Mutating a minibinder against a bacterial hemerythrin-like protein

The target is a hemerythrin-like domain-containing protein from bacteria.

Target sequence: MKNITRELSEEHQNILKVIDLVLAECDKLEKGKEPDSVFFRDVILFIKKYADGFHHAKEEDILFKAMLNNLNNMHCNPIPVMLNEHDAGRQYVKNMTNALNRNKTSDLIENARGYCFLLKNHIYKEDNVLYPMAENSLTDIDKEKVEKQYKTVKADDFFETDIKTFIEKLLYSKAL

Starting binder sequence: MSLSEEEFERQFRELLRDLVRELREIGVSPDDIAEVIRFFFFLAEPGTREALEDLRKQAARAIEFFRRRR

In silico complex, binder last:
Amino acid sequence: MKNITRELSEEHQNILKVIDLVLAECDKLEKGKEPDSVFFRDVILFIKKYADGFHHAKEEDILFKAMLNNLNNMHCNPIPVMLNEHDAGRQYVKNMTNALNRNKTSDLIENARGYCFLLKNHIYKEDNVLYPMAENSLTDIDKEKVEKQYKTVKADDFFETDIKTFIEKLLYSKAL
Amino acid sequence: MSLSEEEFERQFRELLRDLVRELREIGVSPDDIAEVIRFFFFLAEPGTREALEDLRKQAARAIEFFRRRR
């Protein structure tokens, strides 16, 4: 009963937790709080190393390639749209980084919110549309290959212990 | 490269109507048609000329996909 998207959907939950923290922080900045640069640098690190370098890397290098090899089993091809959204996310992160480095709080809020709303919608589409298509279109042989290939992609050592501990650190830094 | 929002919606609605009609003529189940419609809304989100051009290609692809399986 293995499927090849369950772990990816679990990774989405980690991303969504961080997104909720970012949106809450953006609301505080809009009300006049000074930017918490440590928090935003940790968020940028999480996005670059976990959301992009680990999670999207598995999608782009492994899952999407396997889906493209099974196009005849798919009634449409959503992969180009998903890739474009990954690129849009990367651009938001670049803009966030620049805004943070230049103390441009209005730009930081705009781009952080842009990233968050893009990724929420993107994750919804993957969990509810794209991942079911992948499960229905890939052959069992290709599913086995995908699972083996996932094991070759490692989260960055930057998270020292594990991703859950890193996320808990972020949560506690914004302690209610 | 952009279309007005109103023109995009008009062309998207026409494309969907034609697609659904074709799929019904092939005998595609209501559940499968609903799934295709969901994907087409997914693909339509950019609201651009490029997205509309891609939607037309995807419609032809979906029709061919179901014809081969019918």

All structures and binding changes described here are computer predictions, not laboratory measurements.

Round 1 makes the mutation R38K in the binder's second helix, and predicted affinity is essentially unchanged. The arginine only brushes target N128 and V129, while the lysine rests against V129. Both side chains are long, flexible and positively charged, so the swap alters little chemically. The starting sequence remains the working design.

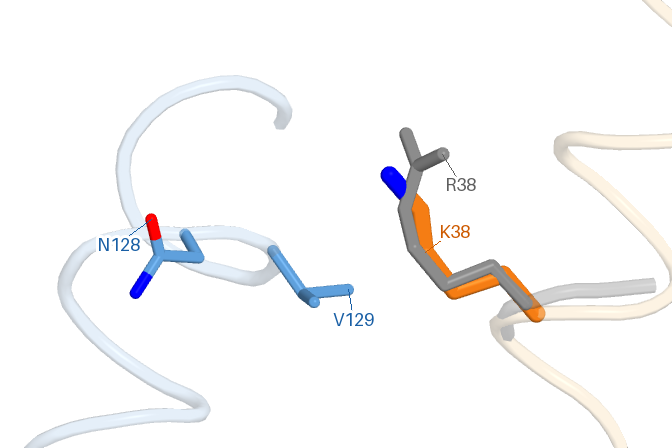
R38K beside target N128 and V129, with the old side chain in gray, the new one in orange and the target's residues in blue. In every panel, a dashed line is a polar contact in that particular model; the text counts only contacts that most of the models share.

Round 2 tries E45W in the loop after that helix, and the modelled interaction stays about as strong. Binder E45 hydrogen-bonds to target N121 and forms a salt bridge with target K125, but it also lies near the like charge of target E85. Tryptophan gives up the favorable contacts along with the repulsion, and only grazes E85 and K125. These effects may roughly cancel. The mutation is not kept.

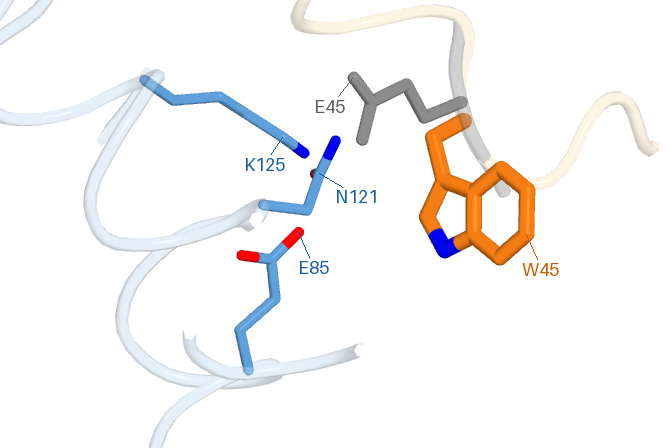
E45W with target E85, N121 and K125.

Round 3 tests E45D, which leaves predicted affinity about where it was. The shorter acid keeps the salt bridge to target K125 and remains near E85, but loses the hydrogen bond to N121. Elsewhere, binder F40 picks up target C76, and binder T48 hydrogen-bonds to E85. Since two very different replacements make little difference, position 45 appears tolerant. The working design keeps its glutamate.

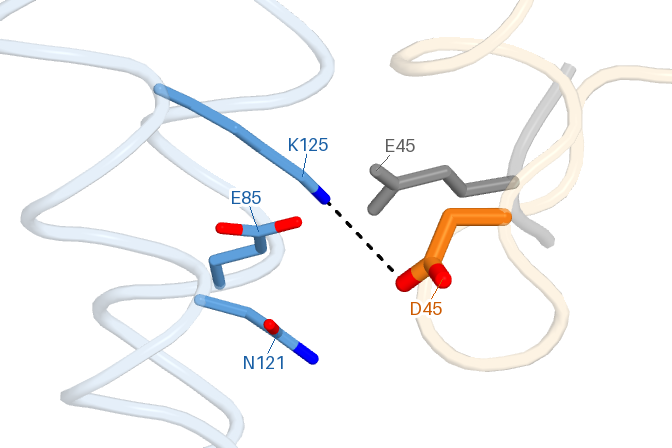
E45D with target E85, N121 and K125.

Round 4 introduces L43F+F66Y, and predicted affinity increases. In the second helix, binder L43 lies against target C76 and P78. The phenylalanine leaves C76 and spreads across P78, V81, M82, K125 and V129, a largely nonpolar patch between target helices that suits a broad aromatic ring. Its neighbors adjust: binder F42 gives up P78 and M82 and gains Y124, while binder F39 trades V129 for N77. In the third helix, Y66 touches target H75 more lightly than F66 does. Better coverage of the patch is a plausible cause, although the two mutations are not tested separately. Both enter the working design.

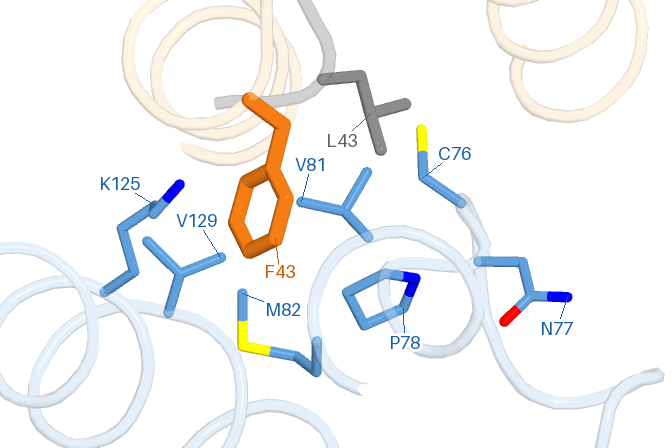
L43F among target C76, N77, P78, V81, M82, K125 and V129.

Round 5 combines F42W+A62H, and the binder is predicted to bind far worse. The model cannot place this variant on the target with confidence, so there are no new contacts to read. In the working design, F42 lies against target Y124, K125, N128 and V129, and the backbone of binder A62 hydrogen-bonds to the backbone of target H75. Both mutations add bulk where the chains already meet, and either could crowd the interface. The pair is dropped.

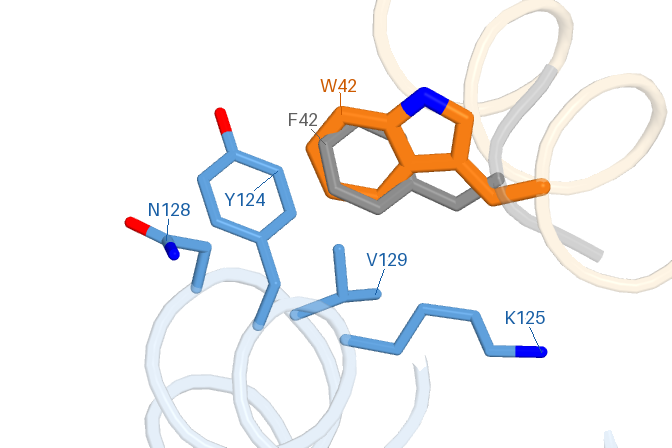
F42W with target Y124, K125, N128 and V129.

With E35D+R38K+R70Q in round 6, the modelled interaction gets stronger. Binder E35, in the second helix, has only slight contact with target H75, whereas the shorter aspartate hydrogen-bonds to it. K38 keeps the hydrogen bond that R38 by now makes to the backbone of target N128. At the binder's C-terminus, neither R70 nor Q70 has a lasting contact with the target. The bond to H75 is the visible gain, and R38K alone was neutral on the starting sequence, but no mutation can be credited individually. All three are carried forward.

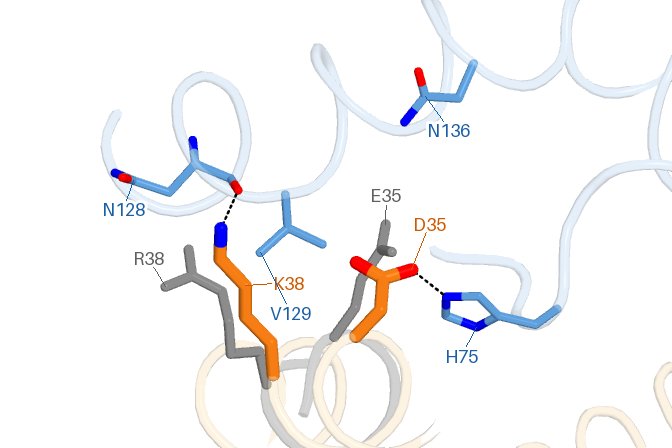
R38K and E35D with target H75, N128, V129 and N136.

Round 7 brings F40R+F65M, and predicted affinity decreases sharply, with no reliable bound arrangement. In the working design, binder F65 in the third helix lies along the target loop from N72 to H75. Methionine is also hydrophobic, but lacks the flat, rigid face that may support this loop. Binder F40 hardly reaches target C76, though putting a charge in place of its ring could disturb the binder's own packing. Either explanation is possible, and neither mutation is kept.

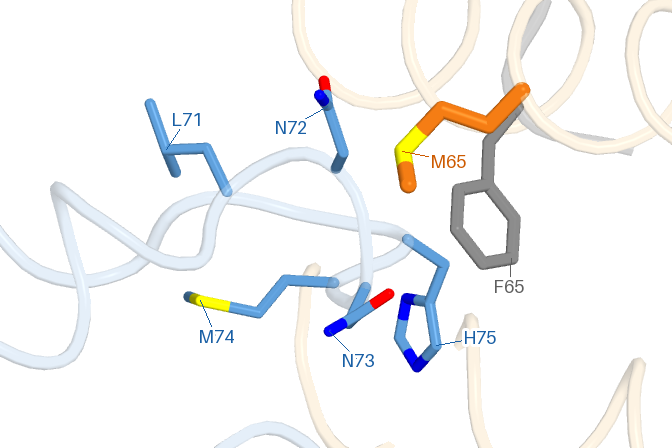
F65M, with the variant overlaid on the earlier design's pose, beside target L71, N72, N73, M74 and H75.

In round 8, V36T+F43Y makes the modelled interaction much weaker. Binder T36 still sits against target H75, as the valine does, but the hydrogen bond from binder D35 to H75 disappears. Y43 holds on to target P78 and V81 while losing M82, K125 and V129. Each mutation puts a hydroxyl on a nonpolar side chain, and burying a hydroxyl without a partner is costly. The reduced contact at 43 suggests that the patch accommodates tyrosine poorly, though V36T may share the blame. The working design stays as it is.

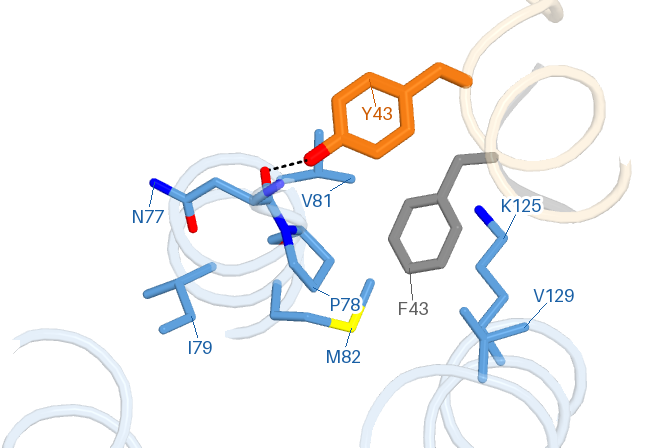
F43Y with target N77, P78, I79, V81, M82, K125 and V129.

Round 9 applies D35N+V36T+F65W, and predicted affinity is much lower. Binder N35 loses the hydrogen bond to target H75, while T36 stays against that histidine. W65 packs along target N73, M74 and H75 and adds hydrogen bonds to the backbone of N72 and M74. Meanwhile, binder Q58 and R61 lose their packing against target C76, and F42 leaves N128. The larger ring may gain its bonds at the expense of the surrounding fit. V36T is also a suspect, being common to this round and the previous one. All three are discarded.

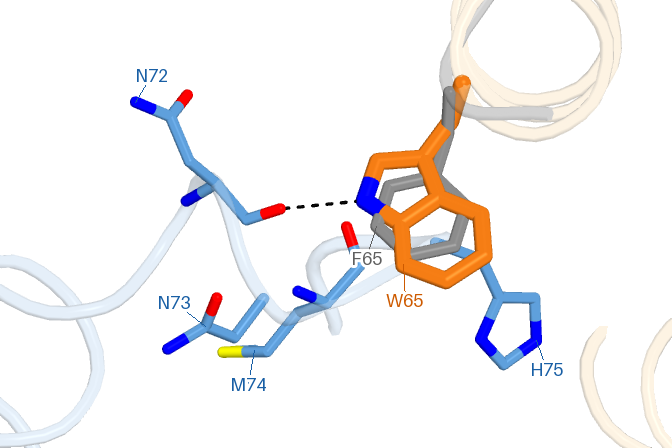
F65W along target N72, N73, M74 and H75.

Round 10 changes a single residue, F42H, and the binder is predicted to bind about as well as before. Histidine keeps the contacts with target Y124 and K125 but lets go of N128 and V129, and the bond from binder D35 to target H75 is lost too. That these losses cost so little suggests that neither the phenylalanine nor that bond is essential. The working design retains F42.

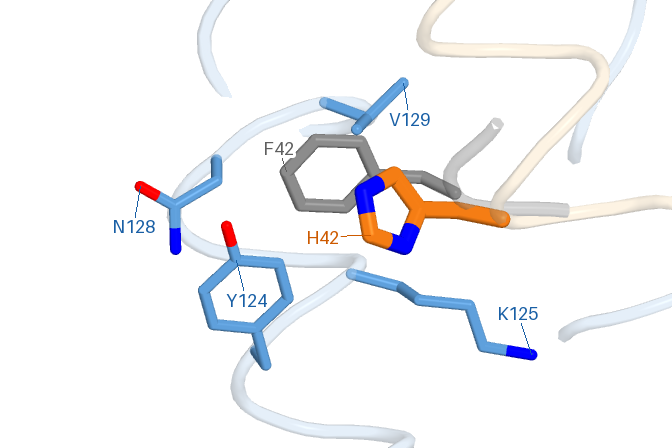
F42H with target Y124, K125, N128 and V129.

Round 11 tests V36Y, which brings a large decrease in predicted affinity and leaves the binder's placement uncertain. The compact valine sits directly against target H75, and there is probably no room for a tyrosine ring. Because this mutation comes alone, the sensitivity can be assigned to position 36. Valine stays.

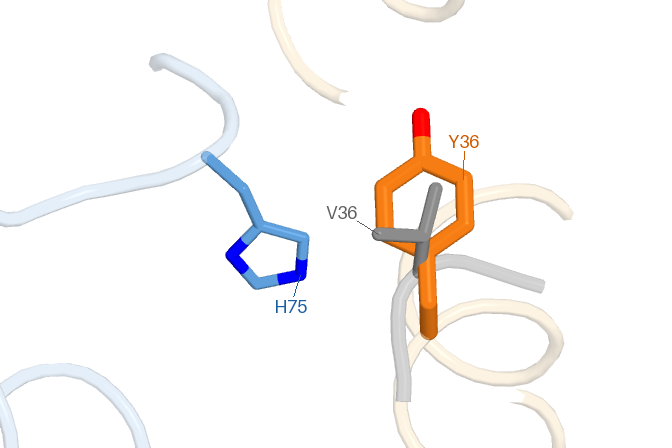
V36Y beside target H75.

Round 12 pairs D35T+R61Y, and the modelled interaction becomes far weaker. Binder T35 only skims target H75, without the aspartate's hydrogen bond. In the third helix, R61 packs against target C76, while Y61 also reaches H75 and hydrogen-bonds to the backbone of L71 and M74. However, binder Q58 loses its packing against target C76 and N77, and binder F39 also loses N77. As in round 9, a new aromatic residue gains backbone bonds while Q58 loses contact, so a poorer overall fit to the loop is one reading. The pair is set aside.

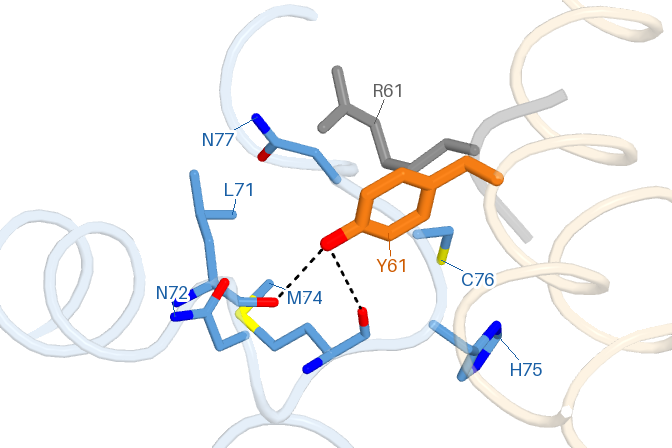
R61Y with target L71, N72, M74, H75, C76 and N77.

For Q58L+Y66T in round 13, predicted affinity falls steeply, and the model finds no convincing complex. In the working design, Q58 lies against target C76 and N77 and hydrogen-bonds to the N77 backbone, a bond that leucine's side chain cannot make. Y66 has only a light contact with target H75, but threonine removes its ring and is less favorable in a helix. Losing the glutamine's bond is a reasonable explanation, though the pair leaves the question open. Neither mutation is adopted.

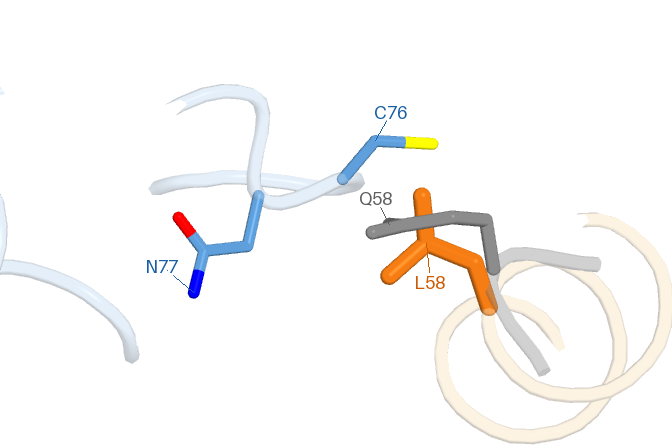
Q58L, with the variant overlaid on the earlier design's pose, beside target C76 and N77.

Round 14 makes the mutation F42A, and the binder is predicted to bind better. Where phenylalanine presses against target Y124, K125, N128 and V129, alanine just brushes Y124, K125 and V129. The bond from binder D35 to target H75 is again lost. The contacts alone do not explain the gain. With F43 covering the nonpolar patch, a ring next door may be more hindrance than help, and alanine also favors a helix. This would fit the neutral histidine and the steep decline of the tryptophan-containing variant. A42 joins the working design.

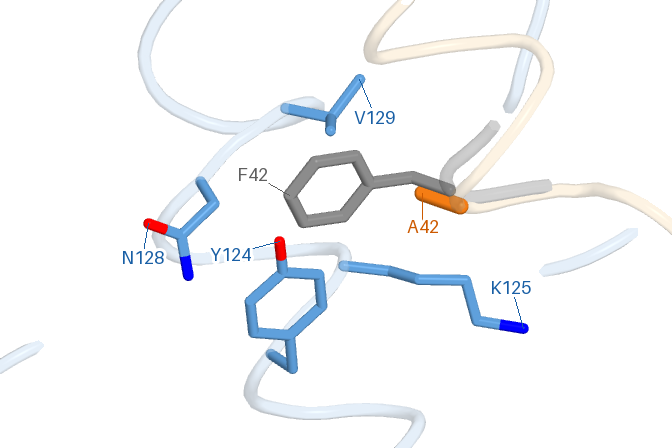
F42A with target Y124, K125, N128 and V129.

Round 15 introduces A51R+D54F in the third helix, and predicted affinity is higher. Neither original residue has a consistent contact with the target. R51 now lies against target V81 and forms a salt bridge with E85, although it also approaches the positive charge of target K125. F54 packs against V81 as well, while binder F39 loses its contact with target N77. Together, the mutations appear to extend the interface, covering more of a hydrophobic residue and pairing with an acid beside it. Their separate contributions are unknown, and both are kept.

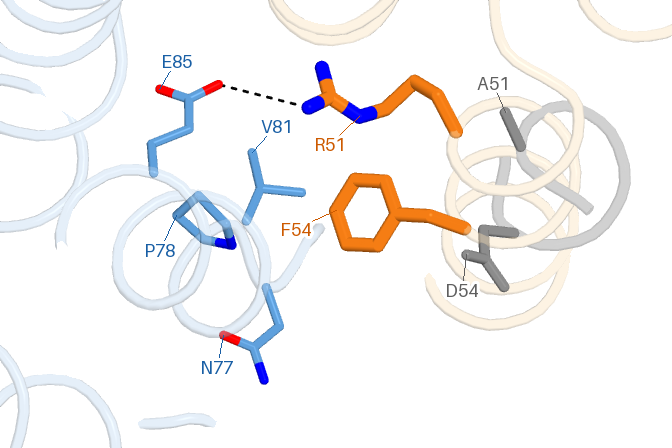
A51R and D54F with target N77, P78, V81 and E85.

The best design overall carries E35D+R38K+F42A+L43F+A51R+D54F+F66Y+R70Q. Its interface is modelled with confidence, and its predicted affinity is much higher than that of the starting binder.

Final binder sequence: MSLSEEEFERQFRELLRDLVRELREIGVSPDDIADVIKFFFAFAEPGTRERLEFLRKQAARAIEFYRRRQ

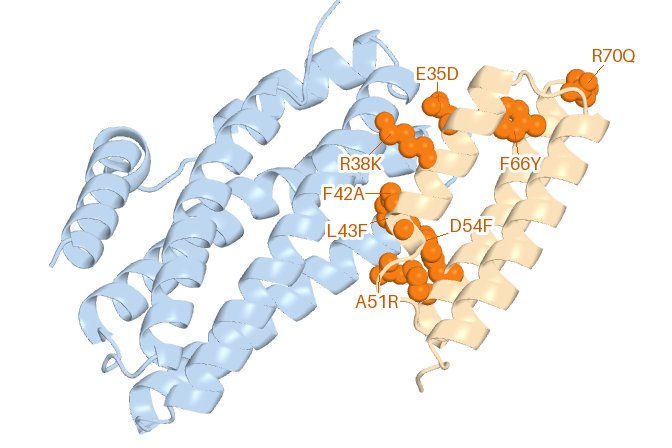
The whole final complex, with the target in pale blue, the binder in pale orange and the side chains that differ from the start as orange spheres.

Against this target, the predictions favor a binder that covers the nonpolar patch around P78, V81, M82 and V129 while fitting closely to the loop from L71 to N77. Phenylalanines at binder positions 39 and 43 carry the patch, with F39 also reaching target H75, C76 and M133. A small residue is favored at 42. At the patch's edge, the favored combination is an aromatic residue at 54 against target V81 and an arginine at 51 facing target E85.

Along the target loop, the best predictions retain a compact, nonpolar valine at binder position 36 against H75, a glutamine at 58 and an arginine at 61 that hydrogen-bond to the loop's backbone, and a phenylalanine at 65 lying along it. The evidence for 58, 61 and 65 is less direct, because each changes only in combination. Position 38 accepts either lysine or arginine, position 45 is tolerant, and the hydrogen bond from 35 appears dispensable.

The predictions argue most clearly against a bulky ring at 36 and, more tentatively, against hydroxyl groups at 36 or 43 and larger side chains at 42, 62 or 65. They favor overall fit above added contacts: variants that gain hydrogen bonds to the loop can still be predicted to bind far worse, while trimming a side chain can raise predicted affinity.